Scientist: The target is adenylate kinase isoenzyme 6 homolog.

Target sequence: MSARPPNILVTGTPGTGKTTTSQMVAEQAGLTYINVGDWVKQHELHSGYDEEHEALIIDEDKVVDALEDVVAAGGCLVDYHSCDFFPERWFDLVVVLQTDNTVLYERLERRGYPQAKITENVECEIMMVLLQEAHDSYDQDRV

Starting binder: MSPEQIRLAFALEVILQVLRELAERAERGEIDDDELPDGILITPNGSEIIARPDEDIERVLEEARRRFGL

Here is the predicted structure of the unmutated complex.
């Protein structure tokens, strides 16, 4: 059985150093760096533009379809601020870069992000932590 | 360890060393504080390790290795 190099997801909101961290790790670990935001633009995998959030509307099914073959080869470091639509089987390791919610909120406000986008980013980070804690607690806690 | 586990251990070590290097650069004023995470959650295959801003990265690495069987 041939082993493939690991696939890693680095996620987290803007203002957590996600892109800088991801690029350095990919370079030092010899992994193929994939910025999903850039990938979406390069491959036209969006379905429109959300004027309220000043963001591209991502076609999640197309993104998954486009990345499937690259991820299957292994040795990828995927950099994206969202975490909820990627198949769990893709990644051997998920790294969530996080900040205290108050600090993150203030940091995003200083950068001028729209309020709806700020709320979404903070909620995504909290959801990732809660899902992982619930997963571990299910194995160990009695209710 | 399997070849996959060895490569995963290497990738984990690289991740933590990069985060340490970035923290040191920020202490020296070489990068903005806004480019540093305040904490890290590392979630390998059904295990969860959470690093807080005031935690020792070396301790987090040792715990991650123990939990992942690396």
């Amino acid at each position: 059985m041939s082993a493939r190099p690991p696939n890693i997801l680095v996620t987290g909101t803007p203002g957590t150093g996600k892109t800088t961290t991801s690029q350095m790790v990919a370079e030092q670990a010899g992994l193929t760096y994939i910025n999903v935001g850039d990938w979406v633009k390069q491959h036209e995998l969006h379905s429109g533009y959300d004027e309220e959030h000043e963001a591209l509307i991502i076609d999640e099914d197309k993104v998954v379809d486009a990345l499937e073959d690259v991820v299957a080869a292994g040795g990828c470091l995927v950099d994206y601020h969202s975490c909820d639509f990627f198949p769990e089987r893709w990644f051997d390791l998920v790294v969530v870069l996080q900040t205290d919610n108050t600090v993150l909120y203030e940091r995003l406000e200083r950068r001028g992000y729209p309020q709806a986008k700020i709320t979404e980013n903070v909620e995504c980070e909290i959801m990732m932590v809660l899902l992982q804690e619930a997963h571990d607690s299910y194995d160990q806690d009695r209710v | 360890m399997s070849p996959e586990q060895i490569r995963l251990a290497f990738a984990l070590e690289v991740i933590l060393q990069v985060l340490r290097e970035l923290a040191e650069r920020a202490e020296r004023g070489e990068i903005d504080d806004d480019e540093l995470p305040d904490g890290i959650l590392i979630t390998p295959n059904g295990s969860e390790i959470i690093a807080r801003p005031d935690e020792d990265i070396e301790r987090v690495l040792e715990e991650a290795r123990r939990r992942f069987g690396l």

All structures and binding effects here are computed predictions, not measurements.

The first step is R to I at binder position 7. Is that enhancing, neutral or detrimental for affinity?

Colleague: Neutral, as predicted. In the binder's first helix, arginine rests against target P5 and P6, while isoleucine reaches only P6, so the P5 contact seems dispensable. The starting binder remains the template, meaning the best design so far.

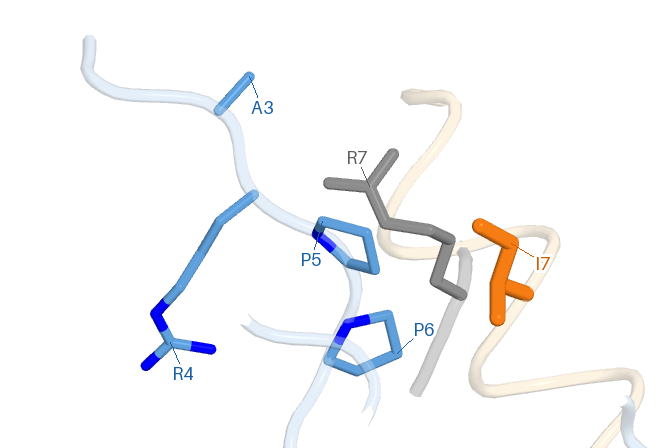
R to I at position 7 near target P5 and P6, with the old side chain gray, the new one orange and target residues blue. These views use one predicted model apiece and draw its polar contacts as dashes; the discussion ignores those that don't recur across predictions.

Scientist: Does L to I at position 8 give the target a stronger partner than the template?

Colleague: No, an equivalent one in the model. This helix residue trades target L93 for D92. Binder R7 gains a salt bridge to D92 but also approaches the like-charged target R4, so gains and losses may cancel. The template stays.

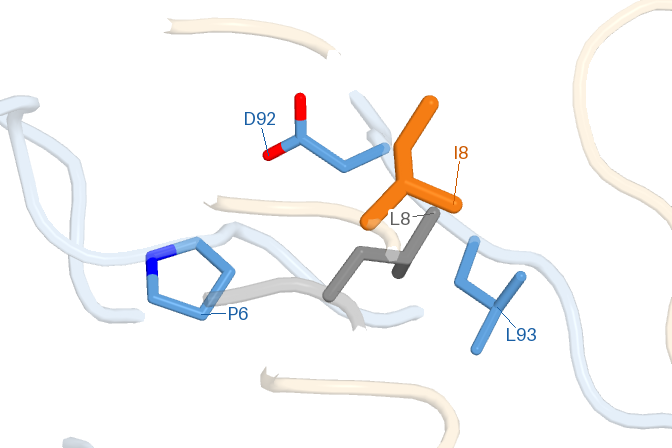
L to I at position 8, with target P6, D92 and L93.

Scientist: With R to Y at position 7, E to R at 27 and D to I at 38, is binding tightened or loosened?

Colleague: Neither, by the prediction, so none is kept. Binder Y7 adds contact with target L31 and a hydrogen bond to the A29 backbone. On the binder's first strand, I38 lies against target Q98 and T99 but loses the hydrogen bonds aspartate made there. Helix position 27 has no lasting contact either way.

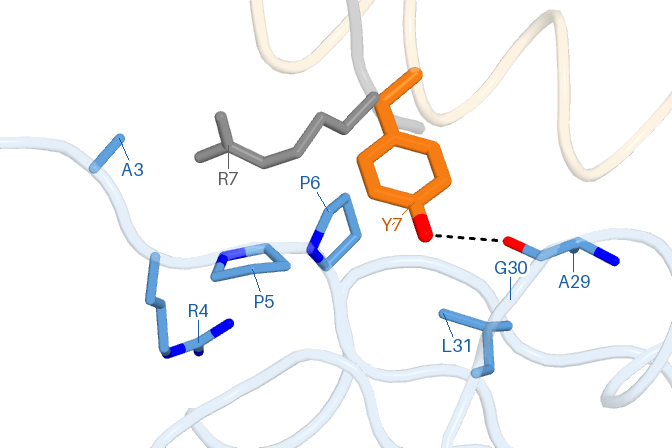
R to Y at position 7, with target P5, P6, A29 and L31.

Scientist: If we swap Q to N at position 17, does the binder hold on any differently?

Colleague: Yes, it is predicted to hold on better, and this becomes the template. Glutamine at this helix position has no stable contact, and asparagine only grazes target Q28. The binder repositions, with its R7 leaving target P5 for R4 and D92. The gain may come from that rearrangement, since the local contact hardly explains it.

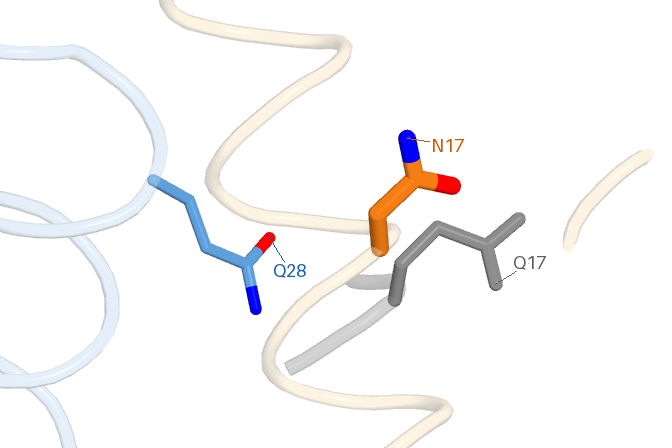
Q to N at position 17, beside target Q28.

Scientist: How would you classify A to S at position 11?

Colleague: Detrimental to predicted affinity, so the template stays. Alanine on the first helix nestles among target P6, I8 and L93. Serine only brushes target P6, I8 and A29, and the binder moves. In this template, a hydroxyl may be hard to accommodate among those nonpolar side chains.

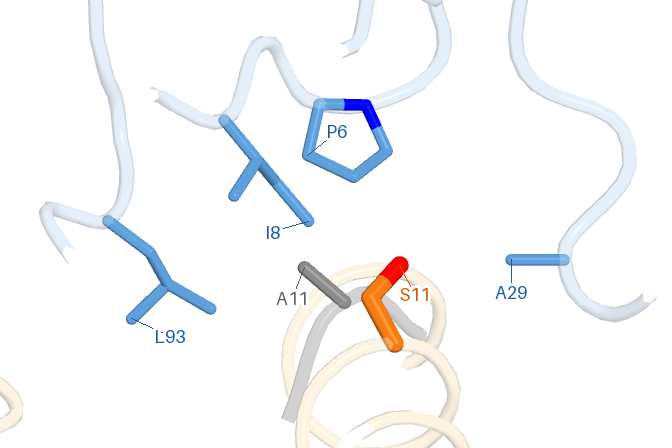
A to S at position 11, with target P6, I8, A29 and L93.

Scientist: Does A to S at position 11 make a stronger partner alongside L to V at 12 and D to T at 38?

Colleague: No, a weaker one in the model, and it is set aside. Binder S11 again loses alanine's close fit. Its neighbor at 12 skims target L93 as either residue, and T38 keeps the backbone hydrogen bond to target Q98. Serine is the likely cause, given its effect alone.

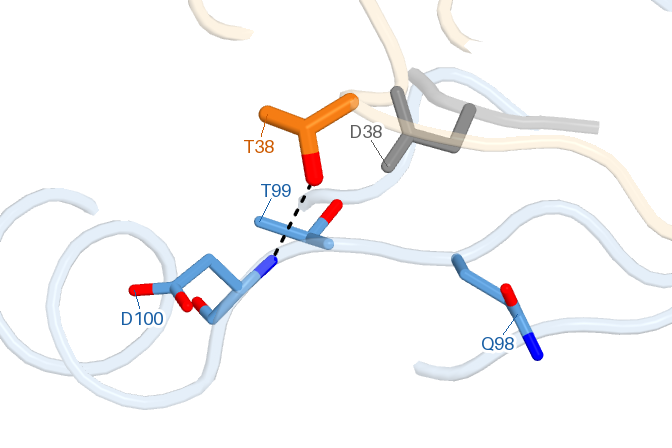
D to T at position 38 near target Q98, T99 and D100, with the old binder overlaid on the new pose.

Scientist: Do R to H at position 7, I to Y at 40 and G to N at 46 tighten or loosen binding?

Colleague: They loosen it, by the prediction, and are dropped. Binder H7 bonds to the target A29 backbone but lacks arginine's salt bridge to D92. On the first strand, Y40 meets target L97, giving up isoleucine's backbone bond to V96 and contact with Q98. Second-strand position 46 moves from grazing target H135 to grazing E88. The whole binder shifts, and no substitution can be blamed alone.

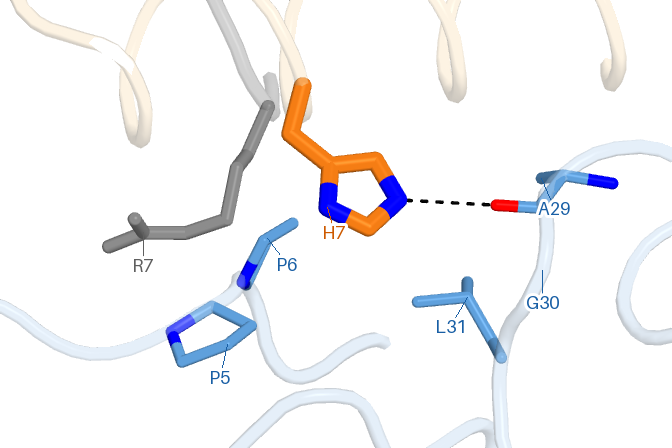
R to H at position 7 near target P6 and A29, with the old binder overlaid on the new pose.

Scientist: Does G to K at position 46 change the binder's hold?

Colleague: Yes, its predicted hold is far weaker, so glycine stays. The faint contact with target H135 goes, and lysine finds no steady partner. The first strand also slips: binder I40 and I42 lose their backbone bonds to target V96 and V94, while binder G39 pairs with target Q98. Glycine may permit a backbone shape or close approach that larger residues cannot.

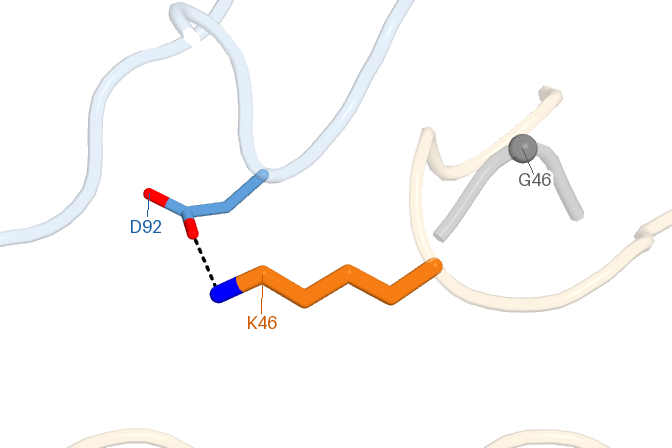
G to K at position 46 near target D92, with the old binder overlaid on the new pose.

Scientist: Take A to S at position 11, I to V at 15 and D to G at 54. Enhancing, neutral or detrimental?

Colleague: Enhancing, in the prediction, and all three enter the template. Binder S11 now sits against target I8 and L93. One helical turn along, V15 keeps isoleucine's contacts with target V25 and V95 and adds L93. Loop position 54 has no stable contact before or after. The smaller valine might let the helix settle so that serine fits, but this step doesn't separate their contributions.

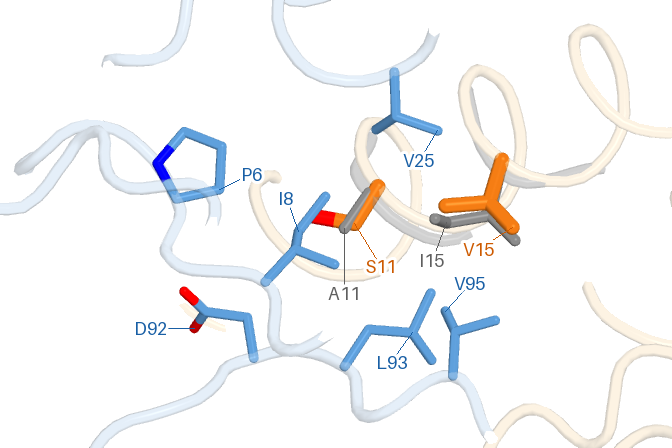
I to V at position 15 and A to S at 11, with target I8, V25, L93 and V95.

Scientist: Does E to D at position 35 give the target a stronger partner?

Colleague: No, a predicted equal, so glutamate stays. In this binder loop, glutamate brushes target R107 and the shorter aspartate brushes T16. Neither appears engaged enough to matter.

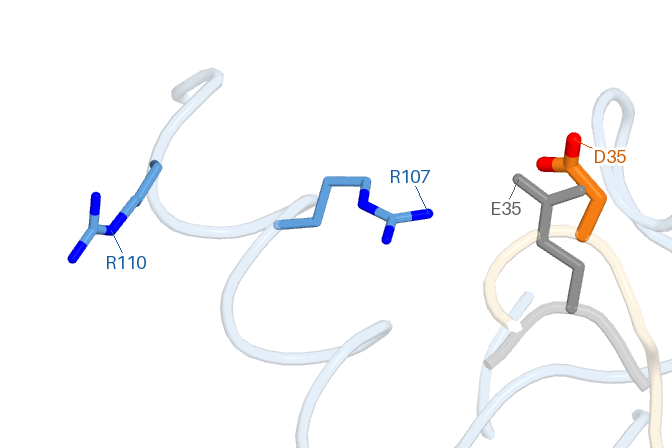
E to D at position 35, with target R107 and R110.

Scientist: With G to M at position 39, is binding tightened or loosened?

Colleague: Tightened, by the look of the model, and the substitution joins the template. Glycine on the first strand scarcely reaches target V96 and L97, whereas methionine presses against V95 and L97. Its flexible, nonpolar side chain probably fills space that glycine leaves empty. Binder L22 also gains target T21, and binder L8 takes over contact with target L93 from binder L12 and L41.

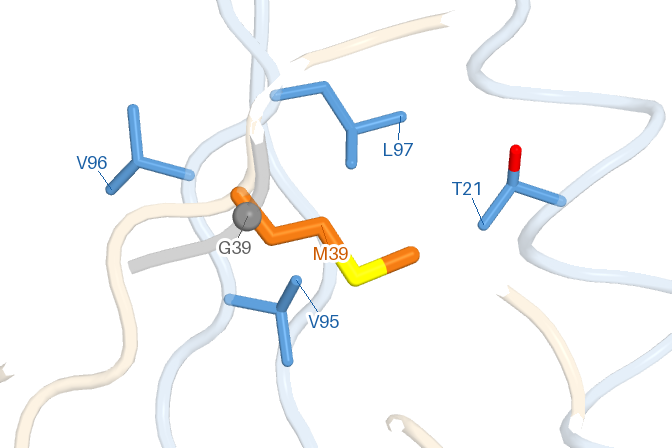
G to M at position 39, with target T21, V95, V96 and L97.

Scientist: If we swap in L to M at position 22, T to S at 43 and R to A at 59, does the hold change?

Colleague: Not really; the computed hold is as before, and the template stays. Binder M22 covers target T21 and M24 as leucine does, suggesting either nonpolar chain serves on this helix. Strand position 43 loses only a light touch on target D92, and position 59, in the second helix, has no steady contact to lose.

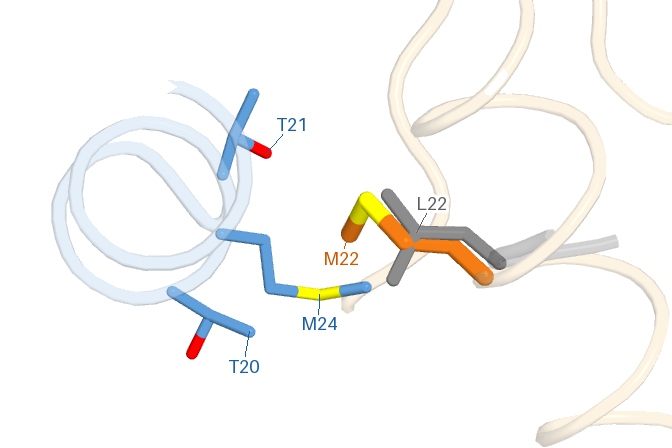
L to M at position 22, with target T20, T21 and M24.

Scientist: How do you classify F to A at position 10, L to K at 22 and L to V at 41?

Colleague: Detrimental, as modelled, so none carries forward. Binder A10 loses the ring's contacts with target P6 and A29. Binder K22 keeps target M24 and hydrogen-bonds to T21, but brings a charge where leucine was nonpolar. Strand position 41 switches from target V95 to L93, and the binder moves. Lost hydrophobic packing is a plausible cause, though it can't be pinned on one substitution.

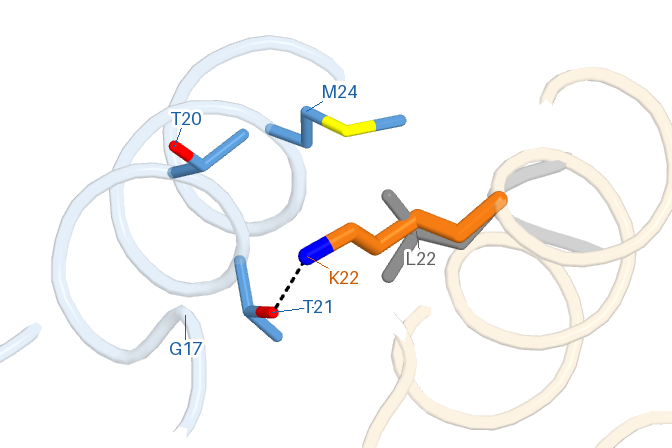
L to K at position 22 near target T21 and M24, with the old binder overlaid on the new pose.

Scientist: Do L to F at position 8, S to A at 11 and D to I at 38 make a stronger partner?

Colleague: No, an equivalent one by prediction, leaving the template unchanged. Binder F8 still meets target L93, and binder A11 shares serine's contacts with target I8 and L93. Binder I38 keeps the backbone bond to target Q98 and adds packing there. This suggests serine at 11 is tolerated rather than required.

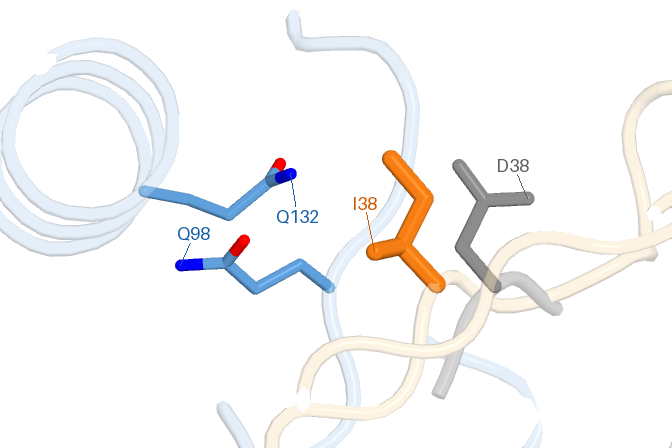
D to I at position 38, with target Q98 and Q132.

Scientist: With F to Y at position 10, V to L at 18 and P to Y at 44, is binding tightened or loosened?

Colleague: Greatly loosened, in the prediction, so the template stands. Binder Y10 keeps target P6 and bonds to the A29 backbone, while binder L18 adds target T21 to M24 and V25. In a loop, Y44 only skims target D92 and L93, where proline sat firmly against D92. The binder shifts, its L8 losing target L93 and its V14 losing target V25 and Q28. The combined bulk may pry the helix out of place.

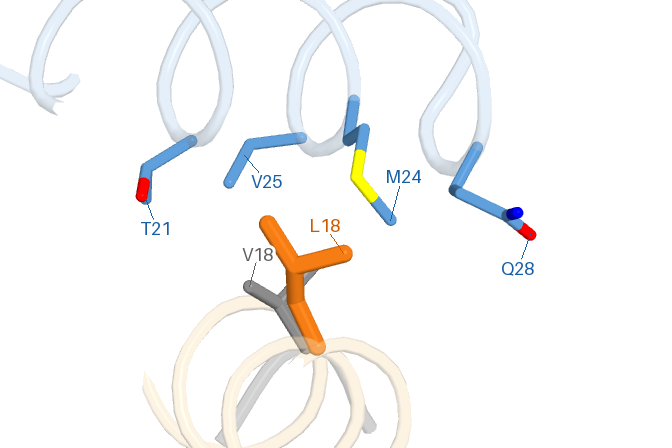
V to L at position 18, with target T21, M24, V25 and Q28.

Scientist: Does the binder hold differently with E to D at position 35, D to T at 38 and I to V at 50?

Colleague: Not really, according to the model, and they aren't kept. Binder D35 forms a salt bridge with target R107, while binder L22 loses target T21. Binder T38 retains the backbone bond to target Q98, and second-strand position 50 stays without a stable contact. An added salt bridge evidently doesn't guarantee a gain.

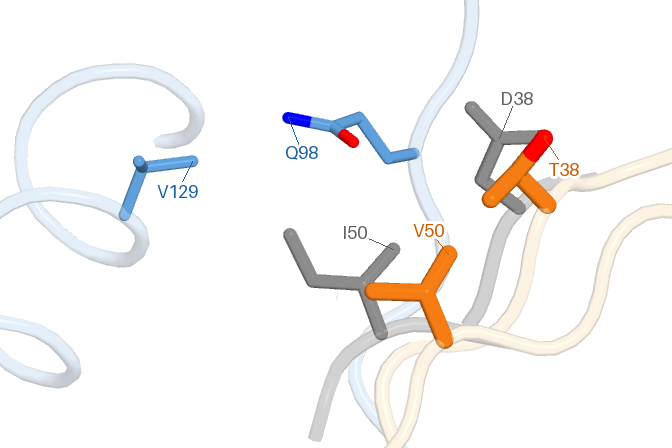
D to T at position 38 and I to V at 50, with target Q98 and V129.

Scientist: Which design is best overall?

Colleague: The one carrying A to S at position 11, I to V at 15, Q to N at 17, G to M at 39 and D to G at 54. It is predicted to bind far better than the start, with a confidently modelled interface.

Final binder: MSPEQIRLAFSLEVVLNVLRELAERAERGEIDDDELPDMILITPNGSEIIARPGEDIERVLEEARRRFGL

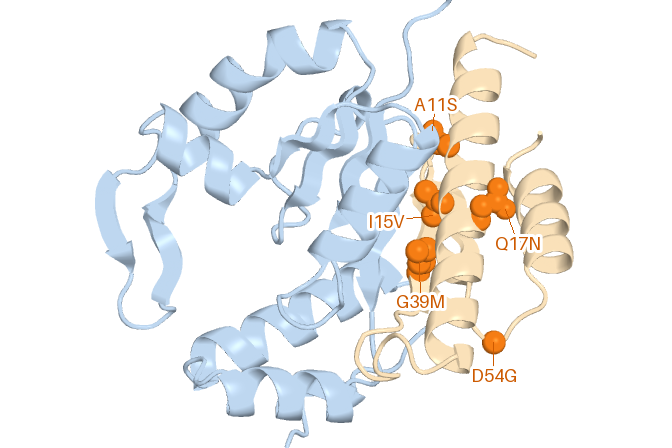
The final complex, with the target pale blue, the binder pale orange and side chains that differ from the start as orange spheres.

Scientist: What does this target want from a binder?

Colleague: The predictions favor a helix and a strand sharing a mostly nonpolar surface. On the helix, binder L8, F10, V14, V15, V18 and L22 cover target P6, T21, M24, V25, A29, L93 and V95, while binder R7 forms a salt bridge with target D92. Position 11 suits a small residue, with serine faring well only alongside V15 and G54. Asparagine is preferred to glutamine at 17.

On the strand, they favor backbone pairing of binder 38, 40 and 42 with target Q98, V96 and V94, plus a nonpolar side chain such as methionine at 39. Positions 35 and 38 tolerate some variety. They disfavor lysine in place of G46, and combinations that dislodge the binder while stripping nonpolar packing at 10, 22 and 41 or adding bulk at positions such as 18, 40 and 44.